# Designing a minibinder against glutathione-specific gamma-glutamylcyclotransferase

The binder covers an exposed strand, neighbouring helices and several loops of glutathione-specific gamma-glutamylcyclotransferase from Pseudomonadota. All structures and outcomes here come from computer prediction, with no laboratory measurement behind them.

Target: MDFKQKDIWVFAYGSLLWNPGFSYVDSNAALLRGYHRSLCIYSHRYRGTPNLPGLVVGLDNGGSCRGVAYKVPAASASQVLRSIDRREILYNVYTRKNLRVKLYEKGTIGRSVMAFTYVANRKDPQYASKINIEEKIKLIKQGKGSMGSSIDYVKKTVQFLDHIGLPDTNLEVFLSLLLSNERK

Starting binder, 93 residues: MEIEVLERTENKIKLRVKSDEGEVYTVTARRQELPDSGEVKIFVTVEDEEGGLRVVQIPSDGSSESWVRAHVKALSKYLSVDELMKLVRRLRR

Predicted structure:
Amino acid sequence: MDFKQKDIWVFAYGSLLWNPGFSYVDSNAALLRGYHRSLCIYSHRYRGTPNLPGLVVGLDNGGSCRGVAYKVPAASASQVLRSIDRREILYNVYTRKNLRVKLYEKGTIGRSVMAFTYVANRKDPQYASKINIEEKIKLIKQGKGSMGSSIDYVKKTVQFLDHIGLPDTNLEVFLSLLLSNERK
Amino acid sequence: MEIEVLERTENKIKLRVKSDEGEVYTVTARRQELPDSGEVKIFVTVEDEEGGLRVVQIPSDGSSESWVRAHVKALSKYLSVDELMKLVRRLRR
């Protein structure tokens, strides 16, 4: 029963960032290279309907992503990871990866740690493959579901990231395009 | 240590903190609606002038005081745990 078990890190960029659902002993802004935050997941219930879907955030190949790395102590690591996996894997929208992230520590990018994170499952039907920016704009403008509109979700996500000091330039540019195309 | 209140609203308290060594950082506590669920939480952030950032989130209700203390302790070198708890309490309803 013994421990090779060690503290783990969980890298969060979306719902896990603002609603991790687990206790942690540290949290640091962190940089993940090789993946970026993208509106790449269809929403058929919360921010759209099956006939008029919207989009929500996933972590997709390419670029980089600033998020938060949460440190989970060894004693709860397995339980926490199983809990996140059960929630995320049940819907098959994401795939767990263990990736290197760099922690922002006192004014500089500091040490690297391995962190678990959940990237878009590119094989899942909810992954919005091969859609261009015009199609994304259309989906975001049309999507309205049980939690509200897809455009409101994008506005709130951009605002949230800005408020916590992790602005996402790509989402900001996309939001600007959305608003410039918004009907009066 | 010097603490200056930069902003105080119903949902936000923003402080400039200057350490005895002359380091300047911004501590912000903000009550904020989550983008996806509409649930409200309190986020406490500390930024330095060079891009360092720490983030703690606290449910707007329901969390024990010991849970909150454990989570804000990561920020204790910037502002005491007691001061951080005061920020959180002012924003809880």
């Amino acid at each position: 029963m013994d421990f090779k078990q060690k503290d783990i890190w969980v890298f969060a960029y979306g719902s896990l960032l603002w609603n991790p659902g687990f206790s942690y002993v540290d949290s640091n802004a962190a940089l993940l290279r090789g993946y970026h935050r993208s509106l790449c997941i269809y929403s058929h219930r919360y921010r759209g309907t099956p006939n008029l879907p919207g989009l929500v955030v996933g972590l997709d190949n390419g670029g980089s992503c600033r998020g938060v790395a949460y440190k989970v102590p060894a004693a709860s690591a397995s339980q926490v990871l199983r809990s996140i996996d059960r929630r995320e894997i049940l819907y098959n929208v994401y795939t767990r990866k263990n990736l290197r992230v760099k922690l922002y520590e006192k004014g500089t990018i500091g040490r690297s740690v391995m962190a678990f994170t959940y990237v878009a499952n590119r094989k899942d039907p909810q992954y919005a493959s091969k859609i261009n920016i015009e199609e994304k704009i259309k989906l975001i403008k049309q999507g309205k579901g049980s939690m509200g509109s897809s455009i409101d979700y994008v506005k709130k996500t951009v605002q949230f990231l800005d408020h916590i000091g992790l602005p996402d330039t790509n989402l900001e540019v996309f939001l600007s395009l959305l608003l410039s195309n918004e009907r009066k | 240590m010097e603490i200056e209140v930069l902003e105080r609203t119903e949902n936000k308290i923003k402080l400039r903190v200057k350490s005895d060594e002359g380091e300047v950082y911004t501590v912000t506590a903000r009550r904020q609606e989550l983008p996806d669920s509409g649930e409200v939480k309190i986020f406490v952030t500390v930024e330095d002038e060079e891009g360092g950032l720490r983030v703690v989130q606290i449910p707007s209700d329901g969390s024990s005081e010991s849970w909150v203390r454990a989570h804000v302790k990561a920020l204790s070198k910037y502002l005491s745990v007691d001061e951080l708890m005061k920020l959180v309490r002012r924003l809880r309803r």

Every change is to the binder, and each trial is compared with the parent sequence, the best design so far.

## Trial 1: P35->Q + L53->Y

What do glutamine in a loop and tyrosine in strand 5 do?

Prediction: They are expected to reduce affinity sharply. In the parent sequence, P35 nestles against target W18, K156, T157 and F160, while L53 pairs backbones with target A29 and touches G165 and L166. The variant cannot be placed reliably, so either change could be responsible.

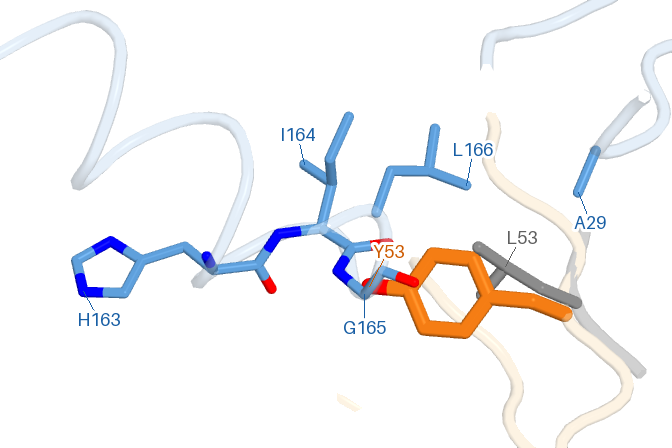
L53->Y overlaid on the parent's pose near target A29 and L166, with the old side chain gray, the new orange and target residues blue. The close-ups each come from a single predicted structure, whose polar contacts are dashed; only those that persist from model to model count as bonds in the text.

## Trial 2: R30->I + D36->E + L53->A

How do isoleucine, a longer acid and alanine fare?

Prediction: A large reduction in affinity is expected. Binder R30 normally rests on target H163, and D36 hydrogen-bonds to target W18 and R47. Lengthening the acid may misalign those bonds, and alanine offers less surface than leucine, but the binding geometry is uncertain.

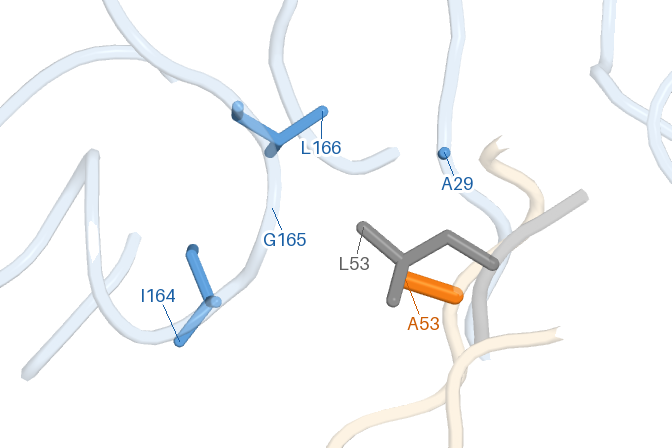
L53->A beside target A29, G165 and L166.

## Trial 3: P35->A + F43->E

What follows from a smaller loop residue and an acid in strand 4?

Prediction: Affinity is expected to fall steeply. Binder F43 lies against target W18, F160 and I164, a greasy patch where burying charge is probably costly. No dependable complex emerges to separate that from losing the proline.

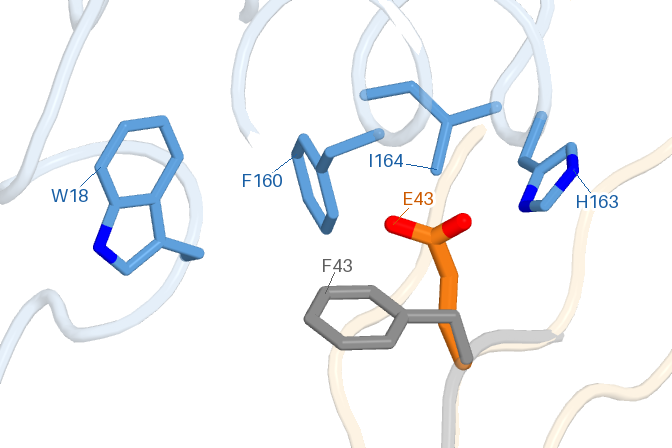
F43->E overlaid on the parent's pose near target W18, F160 and I164.

## Trial 4: P35->A + W67->R

What if that alanine accompanies arginine in helix 1?

Prediction: The pair is expected to reduce affinity greatly. Alanine lacks the ring that stiffens the loop. Binder W67 has no lasting target contact, though replacing it might disturb the fold. The variant's position is unresolved.

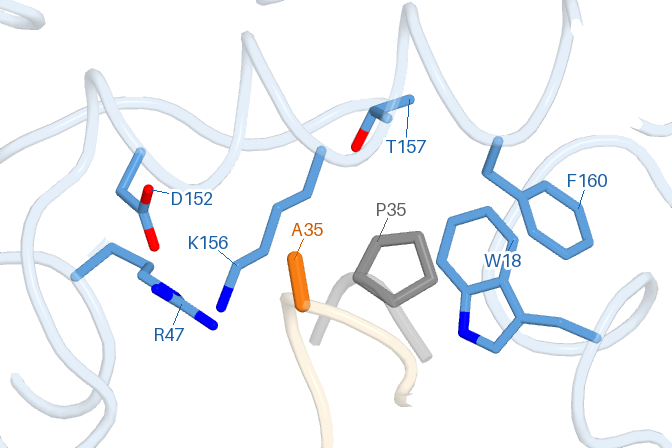
P35->A overlaid on the parent's pose near target W18, K156 and F160.

## Trial 5: P35->V + E39->I + V55->R

What do two branched residues and an arginine bring?

Prediction: Much weaker binding is expected, with no trustworthy placement. Binder E39 only grazes target N19, but V55 meets the nonpolar target V68, a doubtful partner for arginine. Valine also cannot constrain the loop as proline does.

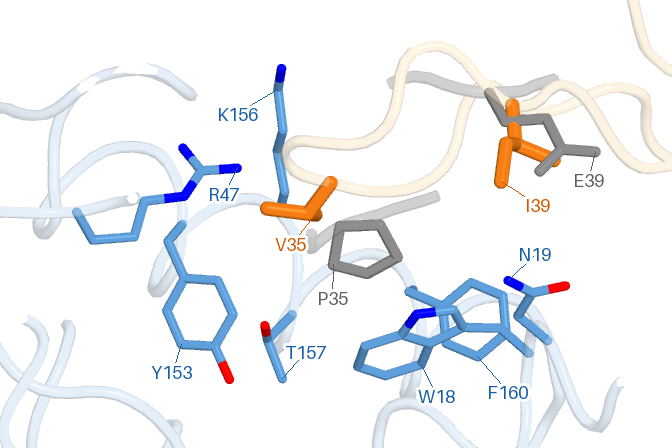
P35->V + E39->I overlaid on the parent's pose near target W18, N19 and F160.

## Trial 6: P35->K + E39->L + G51->S

How does the interface take lysine, leucine and serine?

Prediction: They are expected to reduce affinity severely. Binder E39 and G51 are marginal, the latter brushing target Y104. Lysine at 35 might repel target K156 and R47, although the model finds no convincing arrangement.

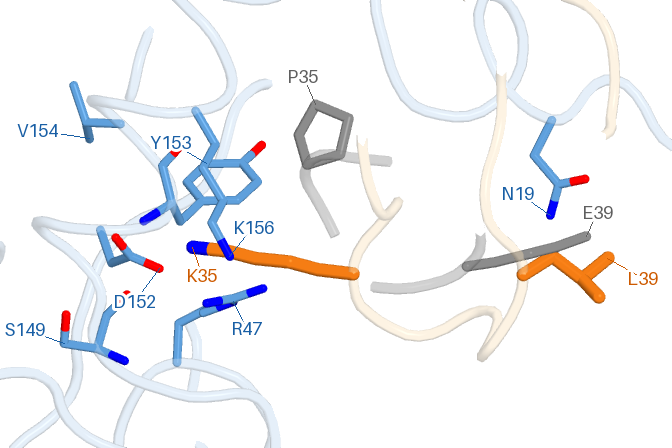
P35->K + E39->L overlaid on the parent's pose near target N19, R47 and K156.

## Trial 7: F43->L + E47->I + A74->N

What happens with two aliphatic residues in strand 4 and asparagine in helix 1?

Prediction: Expected affinity drops heavily, and the docking is unreliable. Binder E47 has no persistent contact, and A74 only skims target V25 and D26. The missing F43 ring is thus a plausible cause, since leucine would cover less of the aromatic patch.

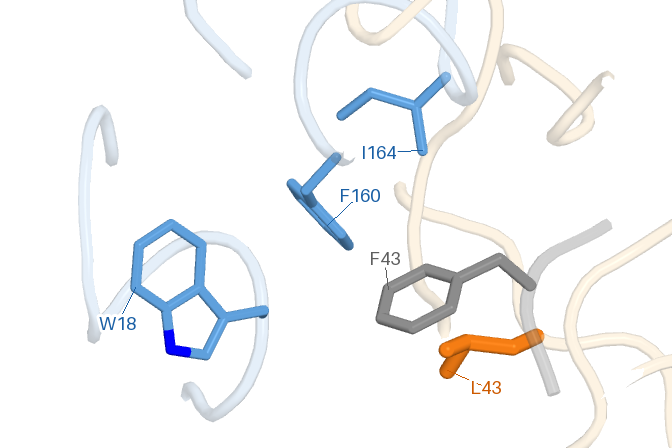
F43->L overlaid on the parent's pose near target W18, F160 and I164.

## Trial 8: E47->K + R54->K

What do lysines in strands 4 and 5 do?

Prediction: They are expected to enhance affinity greatly. Binder K54 keeps arginine's salt bridge to target D26 and its contact with N28, while position 47 still has no steady partner. Binder Q57 trades hydrogen bonds to target Y24 and Y70 for one to the W18 backbone, which binder K41 releases. These contacts do not explain so large a gain. This variant becomes the parent sequence.

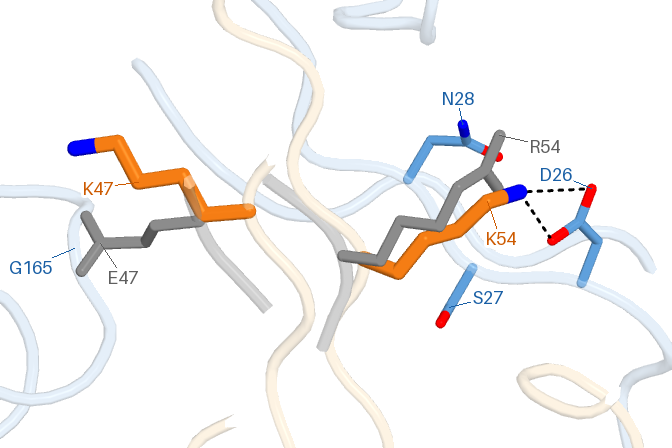
R54->K + E47->K with target D26, S27 and N28.

## Trial 9: E23->M + P35->F + Q57->L

How do three hydrophobic replacements fare?

Prediction: Affinity is expected to suffer badly, and no credible pose appears. Methionine cannot keep E23's salt bridge to target K106, leucine lacks Q57's hydrogen-bonding amide, and phenylalanine may crowd the proline's site.

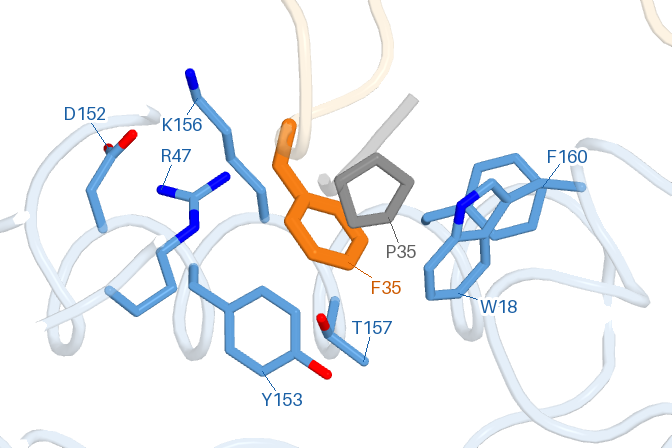
P35->F overlaid on the parent's pose near target W18, K156 and F160.

## Trial 10: G52->F + L53->F + V55->I

What comes of larger side chains along strand 5?

Prediction: The trio is expected to enhance affinity. Binder F52 leans on target E105 and K106, which glycine hardly reached. F53 keeps leucine's contacts, adds packing against target Y104, and gains backbone bonds to N28 and Y104. I55 retains the backbone bond to target S27 but loses V68. Broader coverage and closer backbone pairing probably help. All three changes enter the parent sequence.

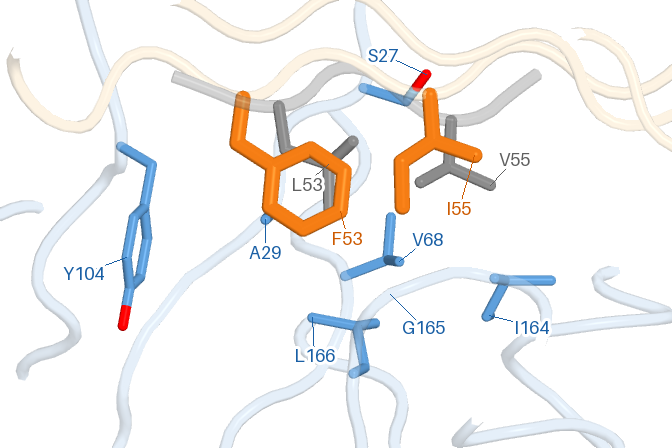
L53->F + V55->I with target S27, A29, V68 and Y104.

## Trial 11: Q32->F + L34->D

What do a ring and an acid do in strand 3?

Prediction: They are expected to reduce affinity substantially. Binder F32 reaches target Q159 but forfeits glutamine's hydrogen bond to H163. D34 still touches target W18, putting charge where leucine offered a nonpolar surface. Either may hurt, and binder F43 also loses target I164.

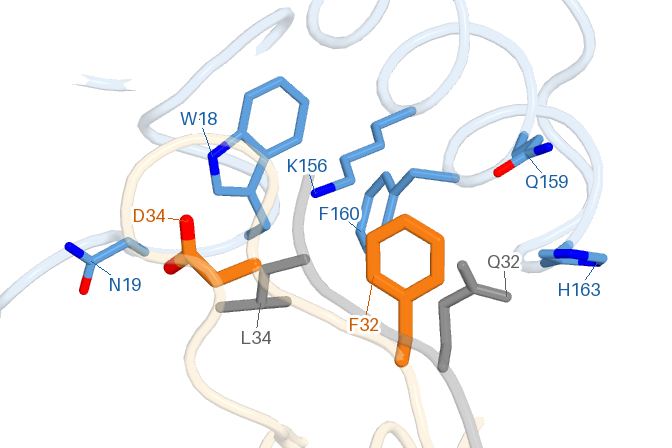
Q32->F + L34->D with target W18, F160 and H163.

## Trial 12: Q32->F + L34->D + F53->L

What if leucine at 53 joins that pair?

Prediction: Again, expected affinity lies far below that of the parent sequence. The H163 hydrogen bond is still missing, and binder L53 keeps only its backbone pairing with target A29. Since the pair already does poorly, leucine's share is unclear.

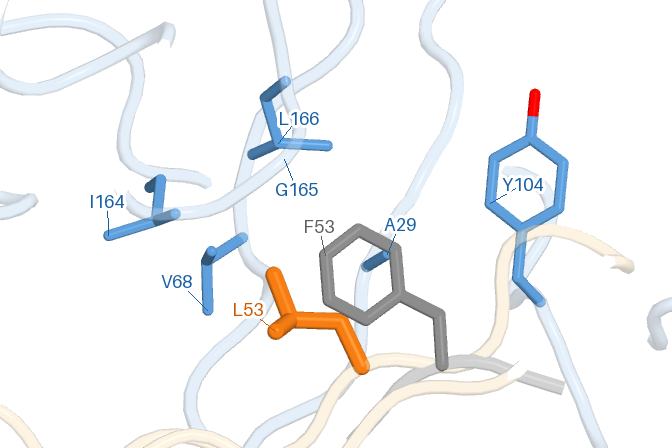
F53->L beside target A29, Y104 and L166.

## Trial 13: F52->G + F53->L + K54->R

What follows from restoring three starting residues?

Prediction: This is expected to reduce affinity. Binder G52 gives up target E105 and K106, and L53 loses Y104 and G165. R54 preserves the salt bridge to target D26 but drops lysine's hydrogen bond to N28. The thinner contact along strand 5 may account for the decline.

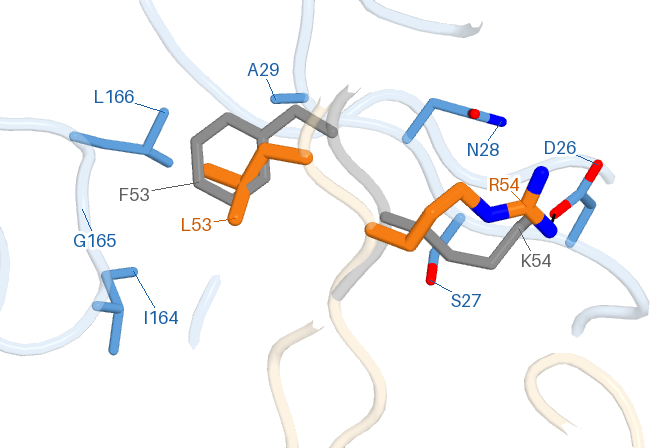
F53->L + K54->R with target D26, N28, A29 and L166.

## Trial 14: F52->K + F53->L

How do lysine and leucine compare with the neighbouring rings?

Prediction: A major loss of affinity is expected. Binder K52 touches target Y104 and E105 but leaves K106, whose salt bridge to binder D48 disappears. L53 again loses Y104. The fall exceeds that in trial 13, perhaps through repulsion between the lysines, though position 54 also differs.

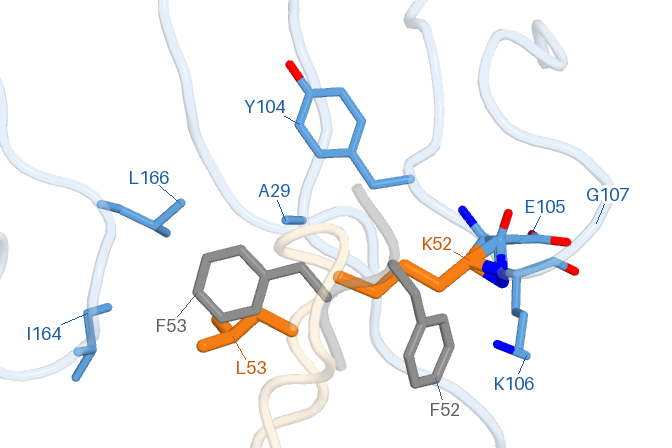
F53->L + F52->K with target A29, Y104, E105 and K106.

## Trial 15: F43->Y + Q57->R

What do an added hydroxyl and a longer, charged side chain bring?

Prediction: They are expected to reduce affinity strongly. Binder Y43 still meets target F160 and I164. Both new residues hydrogen-bond to the target's W18 backbone, while binder K41 loses its bond there and Q57's bonds to target L17 and Y70 vanish. The rearranged polar network apparently fits less well.

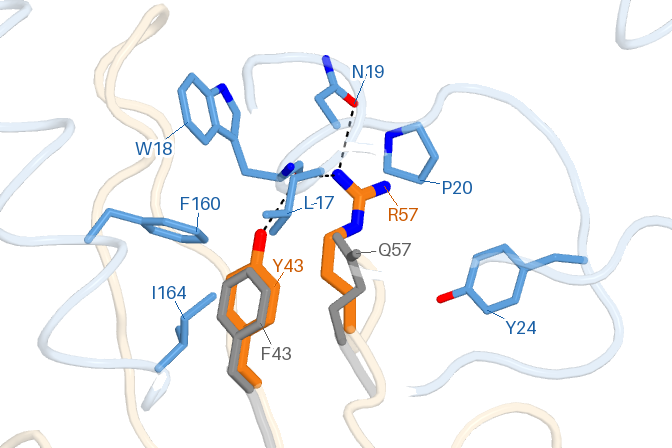
Q57->R + F43->Y with target L17, W18, F160 and I164.

## The resulting design

The best design comes from trial 10 and carries E47->K + G52->F + L53->F + R54->K + V55->I. Its interface is confidently modelled, and its predicted affinity is far above the starting binder's.

Final binder: MEIEVLERTENKIKLRVKSDEGEVYTVTARRQELPDSGEVKIFVTVKDEEGFFKIVQIPSDGSSESWVRAHVKALSKYLSVDELMKLVRRLRR

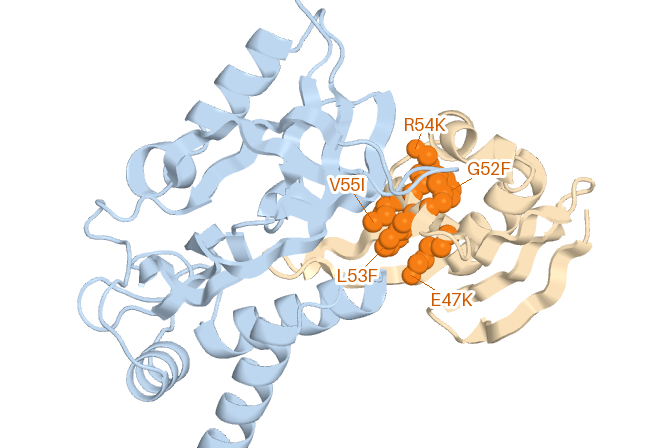
The final complex, with the target pale blue, the binder pale orange and side chains differing from the start as orange spheres.

## What this target wants

Around target W18, F160 and I164, the predictions favor binder P35 and F43, flanked by nonpolar L34 and hydrogen-bonding Q32 and D36. Along the target's exposed strand and Y104 loop, they favor backbone pairing, phenylalanines at binder 52 and 53, and lysine at 54 facing target D26. Binder E23 and D48 complement target K106, E33 complements K156, and Q57 supplies an amide beside L17 and Y70.

The predictions argue against replacing P35 or F43, placing acids against the aromatic patch, or putting lysine at 52. Because every trial combines changes, these preferences for individual positions remain inferences.